The target is ThiS, a small bacterial sulfur carrier protein that ferries sulfur for thiamin synthesis on its C-terminal glycine. The binder is a nanobody, a single antibody domain that reaches its target mainly through three loops, CDR1, CDR2 and CDR3. Everything said here about structure or binding comes from computation; nothing has been measured at the bench.

Target sequence, ThiS: MKITLNGNEKDISDEIVLSALLSEIGIDERGTAVAINGEIVSKKTFHEKKINAGDRIDLLRAIGGG
Starting nanobody: QVQLVESGGGLVQAGGSLRLSCAASGRTSSIFEYGWFRQAPGKERDIVAAINLELRRTYYADSVKGRFTISRDNAKNTVYLQMNSLKPEDTAVYYCNAASHIEGTDGIANSWGQGTQVTVSS

Structure prediction before any mutation:
């Protein structure tokens, strides 16, 4: 399915959750803030947050919680 | 190379409003994203809102969506957090963070302010 990652179109696996997507692209979810369609996703829900076709996913760089 | 100073915190009754400011100085042209964070006693520092200058997008945590608004005054290198309909659960130290490109690399630097206390009484 097609999604936008940081403003760039990306073709990813169907029926993937956010935590699995981050793992596939090599991102450590402990040090990352993620927004989907403008809403920051709680880290508690990364393992259950389903990614849909056409989703806008932004990895936030002004991050805390070191 | 970037310094951030937060201001605008204080004591307010539940249902009230506050506007926080984050003034950036130094090498501000390299800043591409700002974030507002908060930390209550005994809790982790959580992201509240962010603004990305390259994508021209704003982002909000679910707990503040519809109540808080992040905005930027480019001429003053200042980012704001307008906080409306405040709840006691919003009580925290609020911090500003700026993400900057590191010249000559793909690296990113983060700068933090020292924080401003917001206390919401019931």

Numbering simply counts along each chain, so it won't match antibody numbering schemes. The site on ThiS combines strand residues (A33, A35, D58, L59, L60) with loop residues (N6, G7, G38 to I40, R56, and the tail from R61 to G66). It offers small greasy patches, exposed backbone, and a few charges: D58 and E39 are negative, R56 and R61 positive. In each round, one substitution is tried on the working design, which changes only when a substitution is predicted to bind better.

Q: We begin in CDR3, where the binder's N97 packs against the target's A62. If you tried N97K in the binder, what outcome for binding would you anticipate?

A: A decline, by prediction, so N97 stays. K97 hydrogen-bonds to the backbone of the target's A62 and I63 and packs on both, so it gains contacts of its own. Elsewhere, the binder's A99 loses its packing on the target's R61, and N110 loses its hydrogen bond to R61's backbone. One likely factor is the new positive charge, brought in near a target arginine.

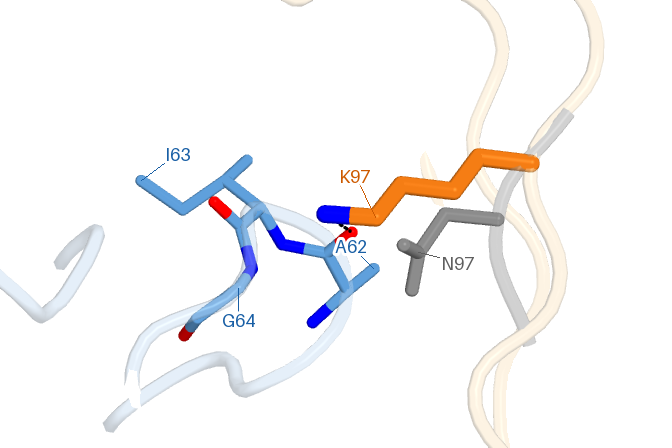
Close-up of N97K, with the old side chain in gray, the new one in orange and the target's A62, I63 and G64 in blue. Here and below, any dashes link polar atoms that lie close in one sampled model; the text counts only contacts that most of the models share.

Q: In CDR2, the binder's R57 packs against the target's R56, a neighbour of the same charge. Would you expect R57W to destabilise the binder–target complex?

A: Yes, the complex is expected to be strongly destabilised, and R57 is kept. W57 still packs on the target's R56, but the whole pose shifts. In CDR1, F32 comes away from the target's R61, while E33 loses its packing on A62 and its hydrogen bond to A62's backbone. Trading a charged side chain for a bulky aromatic one probably suits this spot poorly.

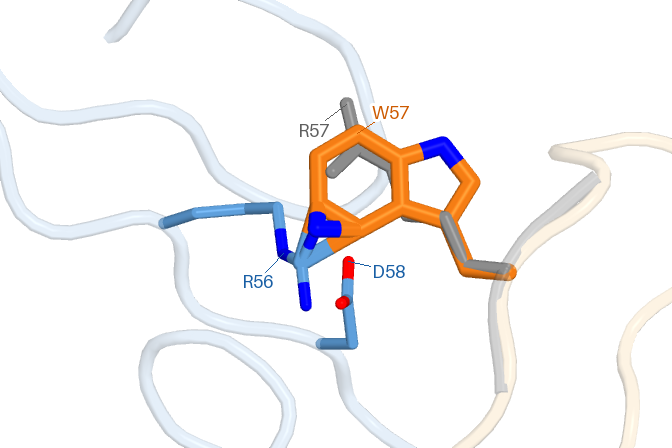
Close-up of R57W beside the target's R56 and D58.

Q: S100 sits in CDR3 but has no steady contact with the target. I only have budget for variants that improve binding. Does S100Y qualify?

A: It doesn't; predicted binding is flat, and the working design is unchanged. Y100 finds no steady contact with the target either. A larger, aromatic side chain has little to offer if it doesn't reach the other protein.

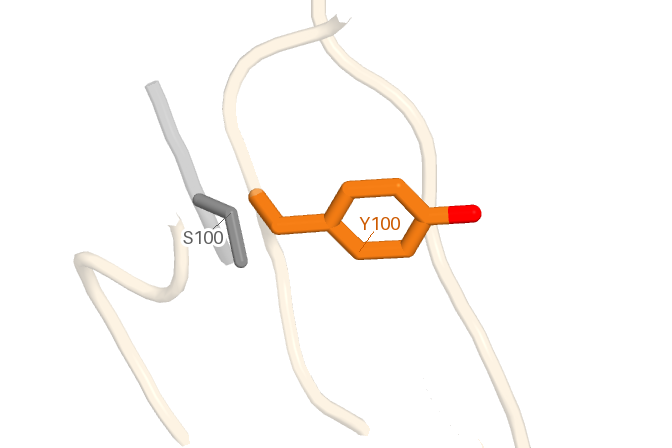
Close-up of S100Y, where no target residue lies close enough to be drawn.

Q: Also in CDR3, the side chain of N110 hydrogen-bonds to the backbone of the target's R61. Does N110F disrupt the binder's association with the target?

A: Yes, association is predicted to be badly disrupted, so N110 remains. The model doesn't settle on a pose it can trust, which leaves no reliable new contacts to describe. Phenylalanine's side chain can't form the hydrogen bond that asparagine made, and its bulk may be awkward here too.

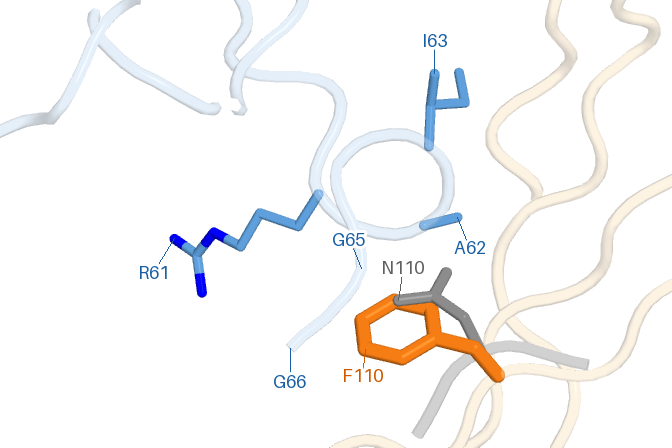
Close-up of N110F near the target's R61, A62, I63, G65 and G66.

Q: Back in CDR2, R57 lies against the target's R56. Following R57A, how does the binder compare with the working design in its binding to the target?

A: It is predicted to bind far worse, and the substitution is dropped. No dependable pose emerges, so the contacts can't say why. Alanine removes nearly all of the side chain along with its charge. Losing a positive charge beside another might sound helpful, but the prediction says otherwise, so R57 seems to do more than its one listed contact suggests.

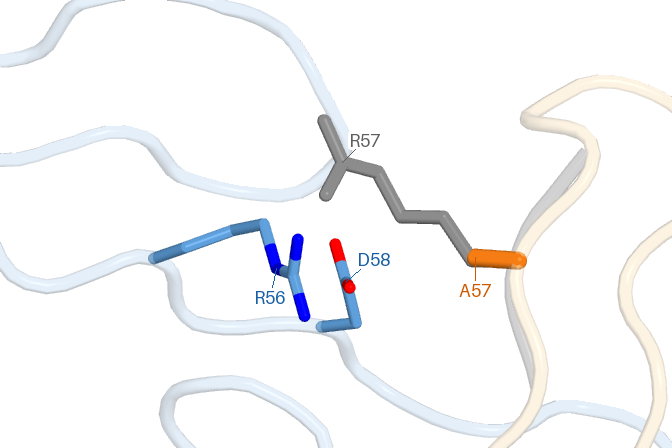
Close-up of R57A laid onto the earlier design's pose, with the target's R56 and D58.

Q: Y59, at the end of CDR2, packs on the target's A35, G38, I40, D58 and L60, and hydrogen-bonds to D58. Is this binder a worse binder after Y59L than the working design is?

A: Yes, it is predicted to bind much worse, and Y59 stays in place. The modelled pose is too uncertain to yield new contacts. Leucine is greasy enough to pack, but it has neither the aromatic ring nor the hydroxyl of tyrosine, so the hydrogen bond to the target's D58 can't be kept.

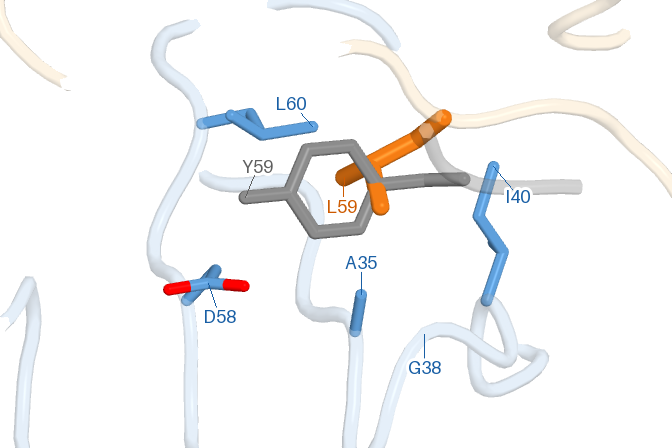
Close-up of Y59L with the target's A35, G38, I40, D58 and L60.

Q: Take the same tyrosine, with its broad packing and its hydrogen bond to the target's D58. If you tried Y59W in the binder, what outcome for binding would you anticipate?

A: A steep decline in predicted binding; the working design keeps its tyrosine. Once more the pose can't be relied on. Tryptophan is aromatic, but it is larger and lacks tyrosine's hydroxyl, so an aromatic ring alone doesn't appear to be enough at this position.

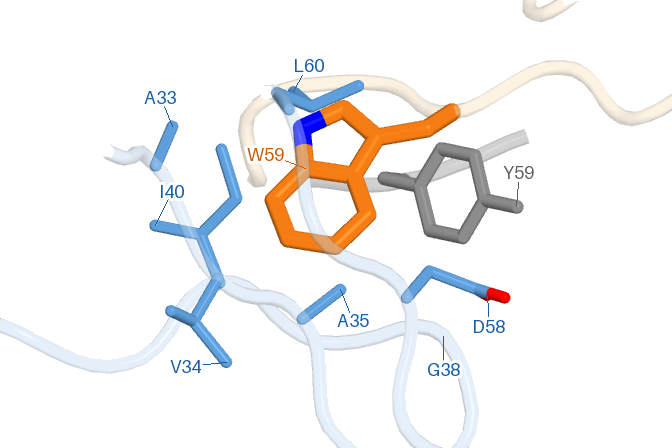
Close-up of Y59W with the target's A33, V34, A35, G38, I40, D58 and L60.

Q: N110 in CDR3 holds the backbone of the target's R61 through a side-chain hydrogen bond. Would you expect N110Q to destabilise the binder–target complex?

A: Yes, the complex is likely destabilised, according to the model, so asparagine is retained. Q110 still makes the hydrogen bond to R61's backbone, so the contacts don't explain the loss. Glutamine has the same chemical group on a longer, more flexible side chain, and that extra length may carry a cost.

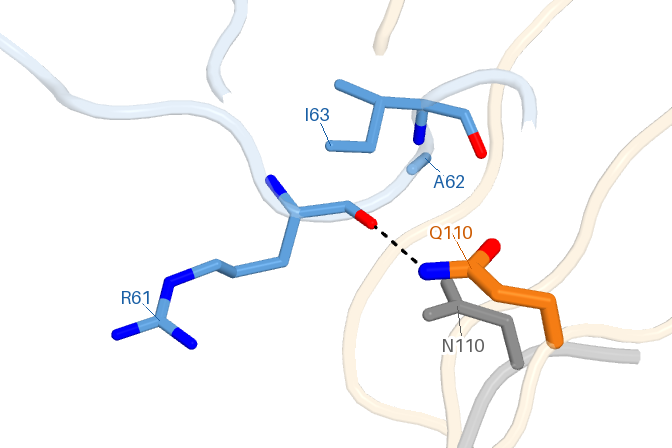
Close-up of N110Q with the target's R61, A62 and I63.

Q: G35, in CDR1, has no side chain and only grazes the target's A62. I only have budget for variants that improve binding. Does G35R qualify?

A: It doesn't; binding is predicted to fall sharply, and the glycine stays. R35 packs on the target's I63 and hydrogen-bonds to the backbone of R61 and A62, yet the pose shifts. The binder's F32 loses its packing on the target's R61, and E33 loses its hydrogen bonds to the backbone of R61 and A62. A large, charged side chain probably crowds out contacts that were already working.

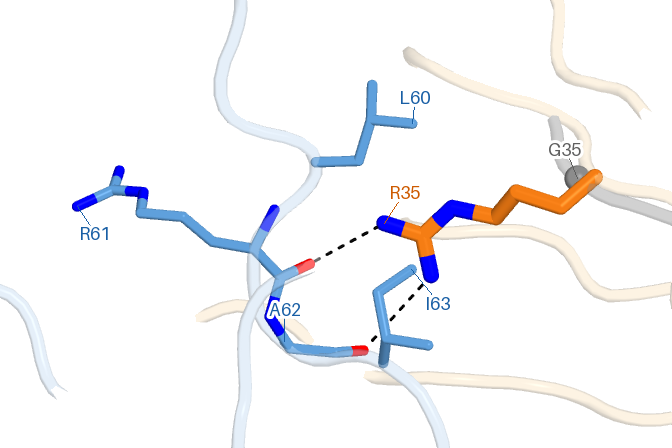
Close-up of G35R with the target's L60, R61, A62 and I63.

Q: Nearby in CDR1, E33 packs on the target's L60, R61 and A62, and its side chain hydrogen-bonds to the backbone of R61 and A62. Does E33G disrupt the binder's association with the target?

A: Yes, the predicted disruption is large, and E33 is kept. The model gives no trustworthy pose. Glycine has no side chain, so it can supply neither the packing nor the side-chain hydrogen bonds that glutamate provided.

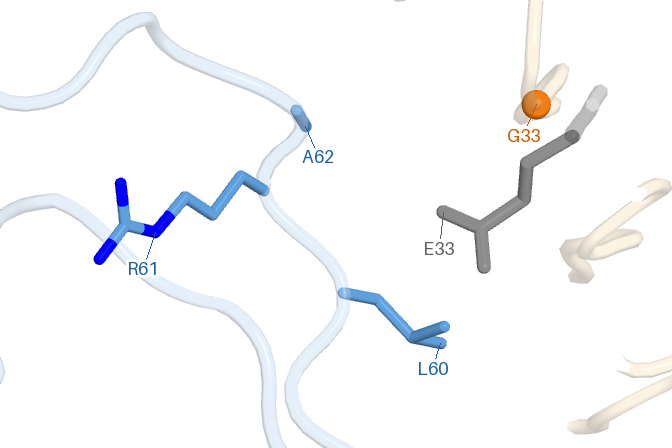
Close-up of E33G with the target's L60, R61 and A62.

Q: Suppose E33 gives way to a greasy residue of similar size instead. Following E33L, how does the binder compare with the working design in its binding to the target?

A: It is predicted to bind worse, so the working design still carries E33. L33 packs only on the target's L60, and the hydrogen bonds to the backbone of R61 and A62 are gone. The binder's N110 picks up a hydrogen bond to A62's backbone, but F32 and F37 lose their packing on the target's R61 and A62, and Y60 loses a backbone-to-backbone hydrogen bond with G38. Leucine can pack, but it can't replace glutamate's polar contacts.

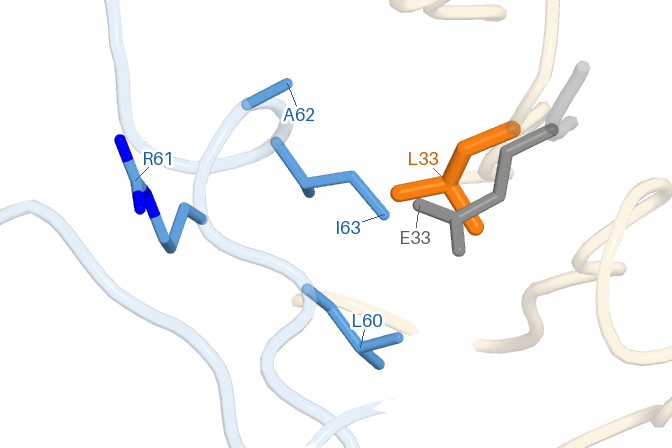
Close-up of E33L with the target's L60, R61, A62 and I63.

Q: A99, in CDR3, packs on the target's R61 and A62. Is this binder a worse binder after A99I than the working design is?

A: No, it is predicted to bind about the same, and A99 is left alone. I99 packs on the same two target residues. The binder's L55 gains packing on the target's D58, while N110 loses its hydrogen bond to R61's backbone. The added greasy bulk seems to be tolerated here without bringing a net benefit.

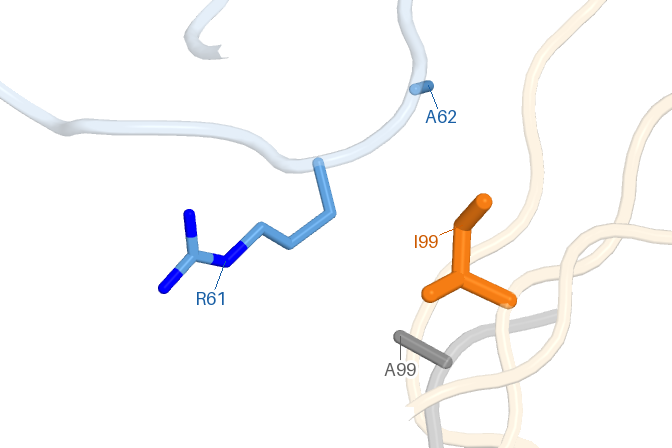
Close-up of A99I with the target's R61 and A62.

Q: E33 uses its carboxylate to hold the backbone of the target's R61 and A62. Aspartate has the same charge on a shorter side chain. If you tried E33D in the binder, what outcome for binding would you anticipate?

A: A large decline, by prediction, so glutamate stays. D33 keeps the hydrogen bond to R61's backbone but loses the one to A62, along with its steady packing. The binder's L55 gains packing on the target's D58, and Y60 loses its backbone hydrogen bond with G38. The right charge is probably not sufficient without glutamate's length.

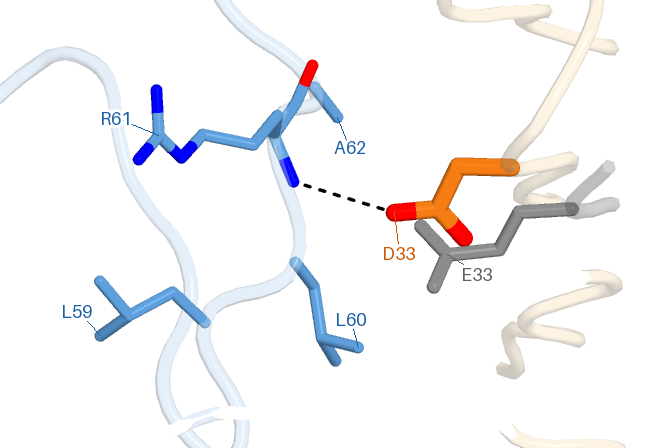
Close-up of E33D with the target's L59, L60, R61 and A62.

Q: Now strip position 59 of its side chain altogether, giving up the packing on the target's A35, G38, I40, D58 and L60 and the hydrogen bond to D58. Would you expect Y59G to destabilise the binder–target complex?

A: Yes, severely, according to the prediction, and Y59 remains. No pose comes out with any confidence. The likely reason is simple: glycine has no side chain with which to fill the space or reach the target's D58.

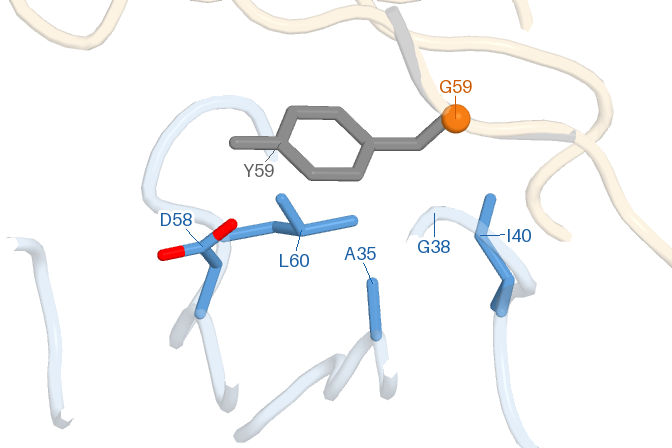
Close-up of Y59G laid onto the earlier design's pose, with the target's A35, G38, I40, D58 and L60.

Q: N97, in CDR3, packs on the target's A62. I only have budget for variants that improve binding. Does N97D qualify?

A: It qualifies; predicted binding goes up, and D97 joins the working design. Its side chain hydrogen-bonds to the backbone of the target's I63 and G64, and it packs on A62 and G64. Around it, the binder's R45 gains a hydrogen bond to G64's backbone, I47 packs on I63 and W112 on G65, though F37 gives up A62. Lysine also made hydrogen bonds here, so the sign of the charge may matter: negative appears to suit this stretch better than positive.

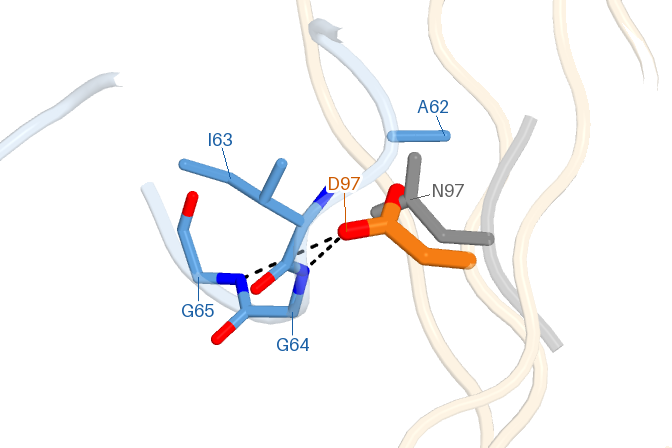
Close-up of N97D with the target's A62, I63, G64 and G65.

Q: With D97 in place, look at L55 in CDR2, which makes only slight contact with the target's N6, G7 and D58. Does L55R disrupt the binder's association with the target?

A: No, association is predicted to be promoted, and R55 is carried forward alongside D97. R55 forms a salt bridge with the target's D58, hydrogen-bonds to N6 and to the backbone of L59, and packs on N6 and D58. The binder's A50 also gains packing on L60. A long, positive side chain is a natural partner for the target's aspartate.

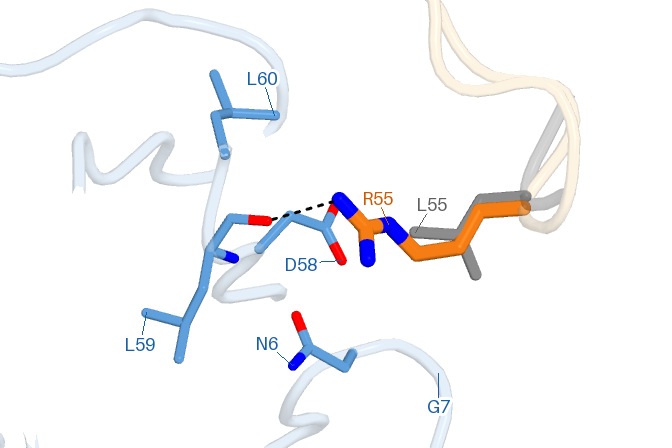
Close-up of L55R with the target's N6, G7, D58, L59 and L60.

Q: The working design now has R55, with its salt bridge to the target's D58 and its hydrogen bonds to N6 and L59's backbone. Following R55S, how does the binder compare with the working design in its binding to the target?

A: It is predicted to bind worse, so R55 stays. S55 makes no steady contact with the target, and the binder's A50 loses its packing on L60. Serine is polar but short and uncharged, so it can't replace the salt bridge.

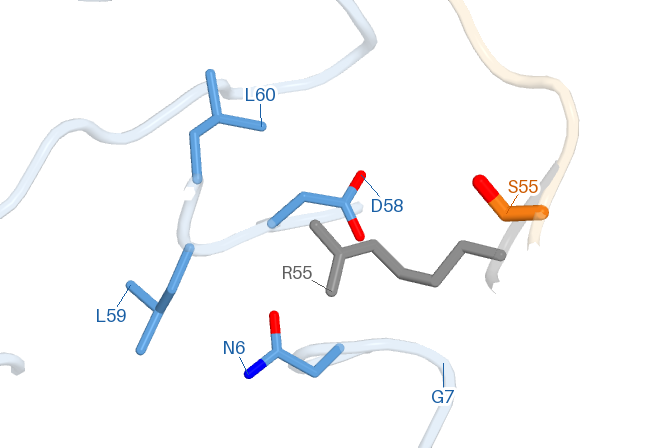
Close-up of R55S with the target's N6, G7, D58, L59 and L60.

Q: R57 still packs on the target's R56 in the working design. Is this binder a worse binder after R57N than the working design is?

A: Yes, the model expects it to bind worse, and R57 is retained. N57 only skims the target's R56 and D58. The binder's A50 loses its packing on L60, and N110 its packing on G65. Asparagine is polar, but shorter than arginine and uncharged, which probably leaves it less to contribute.

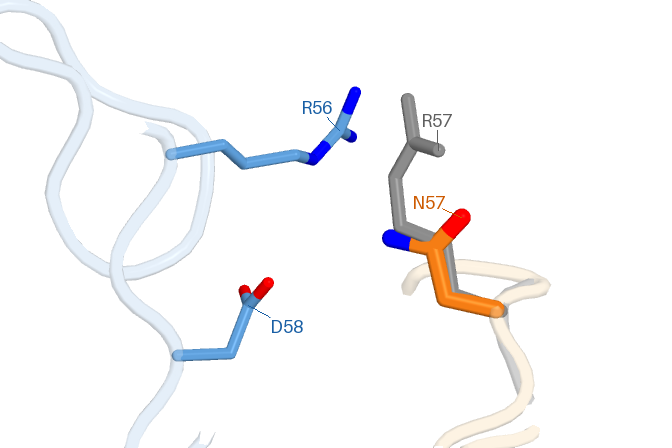
Close-up of R57N with the target's R56 and D58.

Q: One more substitution at this position swaps the arginine, packed on the target's R56, for a greasy side chain. If you tried R57L in the binder, what outcome for binding would you anticipate?

A: A large decline, by prediction, and the working design stands. L57 makes only glancing contact with the target's R56 and D58. The binder's F37 gains packing on A62, but I47 loses I63, A50 loses L60 and R55 loses its packing on D58. A greasy side chain seems a poor match for a spot between two charged target residues.

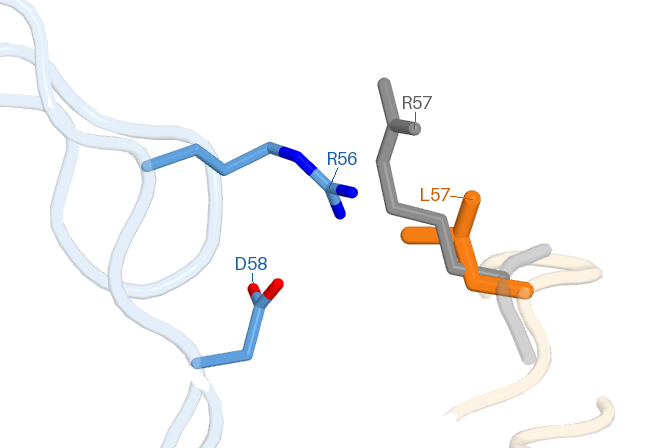
Close-up of R57L with the target's R56 and D58.

The best design overall is therefore the starting nanobody with N97D and L55R, predicted to bind far better than the start.

Final nanobody: QVQLVESGGGLVQAGGSLRLSCAASGRTSSIFEYGWFRQAPGKERDIVAAINLERRRTYYADSVKGRFTISRDNAKNTVYLQMNSLKPEDTAVYYCDAASHIEGTDGIANSWGQGTQVTVSS

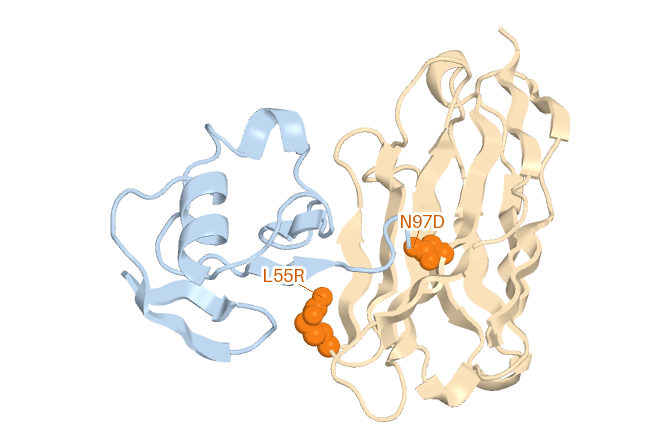
The whole final complex, with the target in pale blue, the binder in pale orange and the side chains that differ from the start as orange spheres.

So what does this site on ThiS want from a binder? The predictions favor a polar, well-fitted grip around a few greasy contacts. At position 59 they favor tyrosine, which combines an aromatic ring with a hydrogen bond to the target's D58; leucine, tryptophan and glycine all fall far short. At 33 they favor glutamate, whose length and carboxylate both seem to count, since neither aspartate nor leucine can stand in for it.

At 55, a long, positive side chain pairs well with the target's D58, and both leucine and serine do worse. At 97, aspartate suits the backbone near the target's tail, while lysine is predicted to hurt despite its hydrogen bonds. At 110, asparagine is best of the three residues tried, though the contacts don't show why glutamine falls behind. Arginine at 57 outperforms tryptophan, alanine, asparagine and leucine, even though it sits against the target's R56; its exact role remains unclear.

What to avoid follows from this: bulk at position 35, greasy replacements for the polar residues at 33, 57 and 110, and the assumption that more contacts always mean better binding. Positions 99 and 100 tolerate the one larger residue tried at each, but gain nothing from it.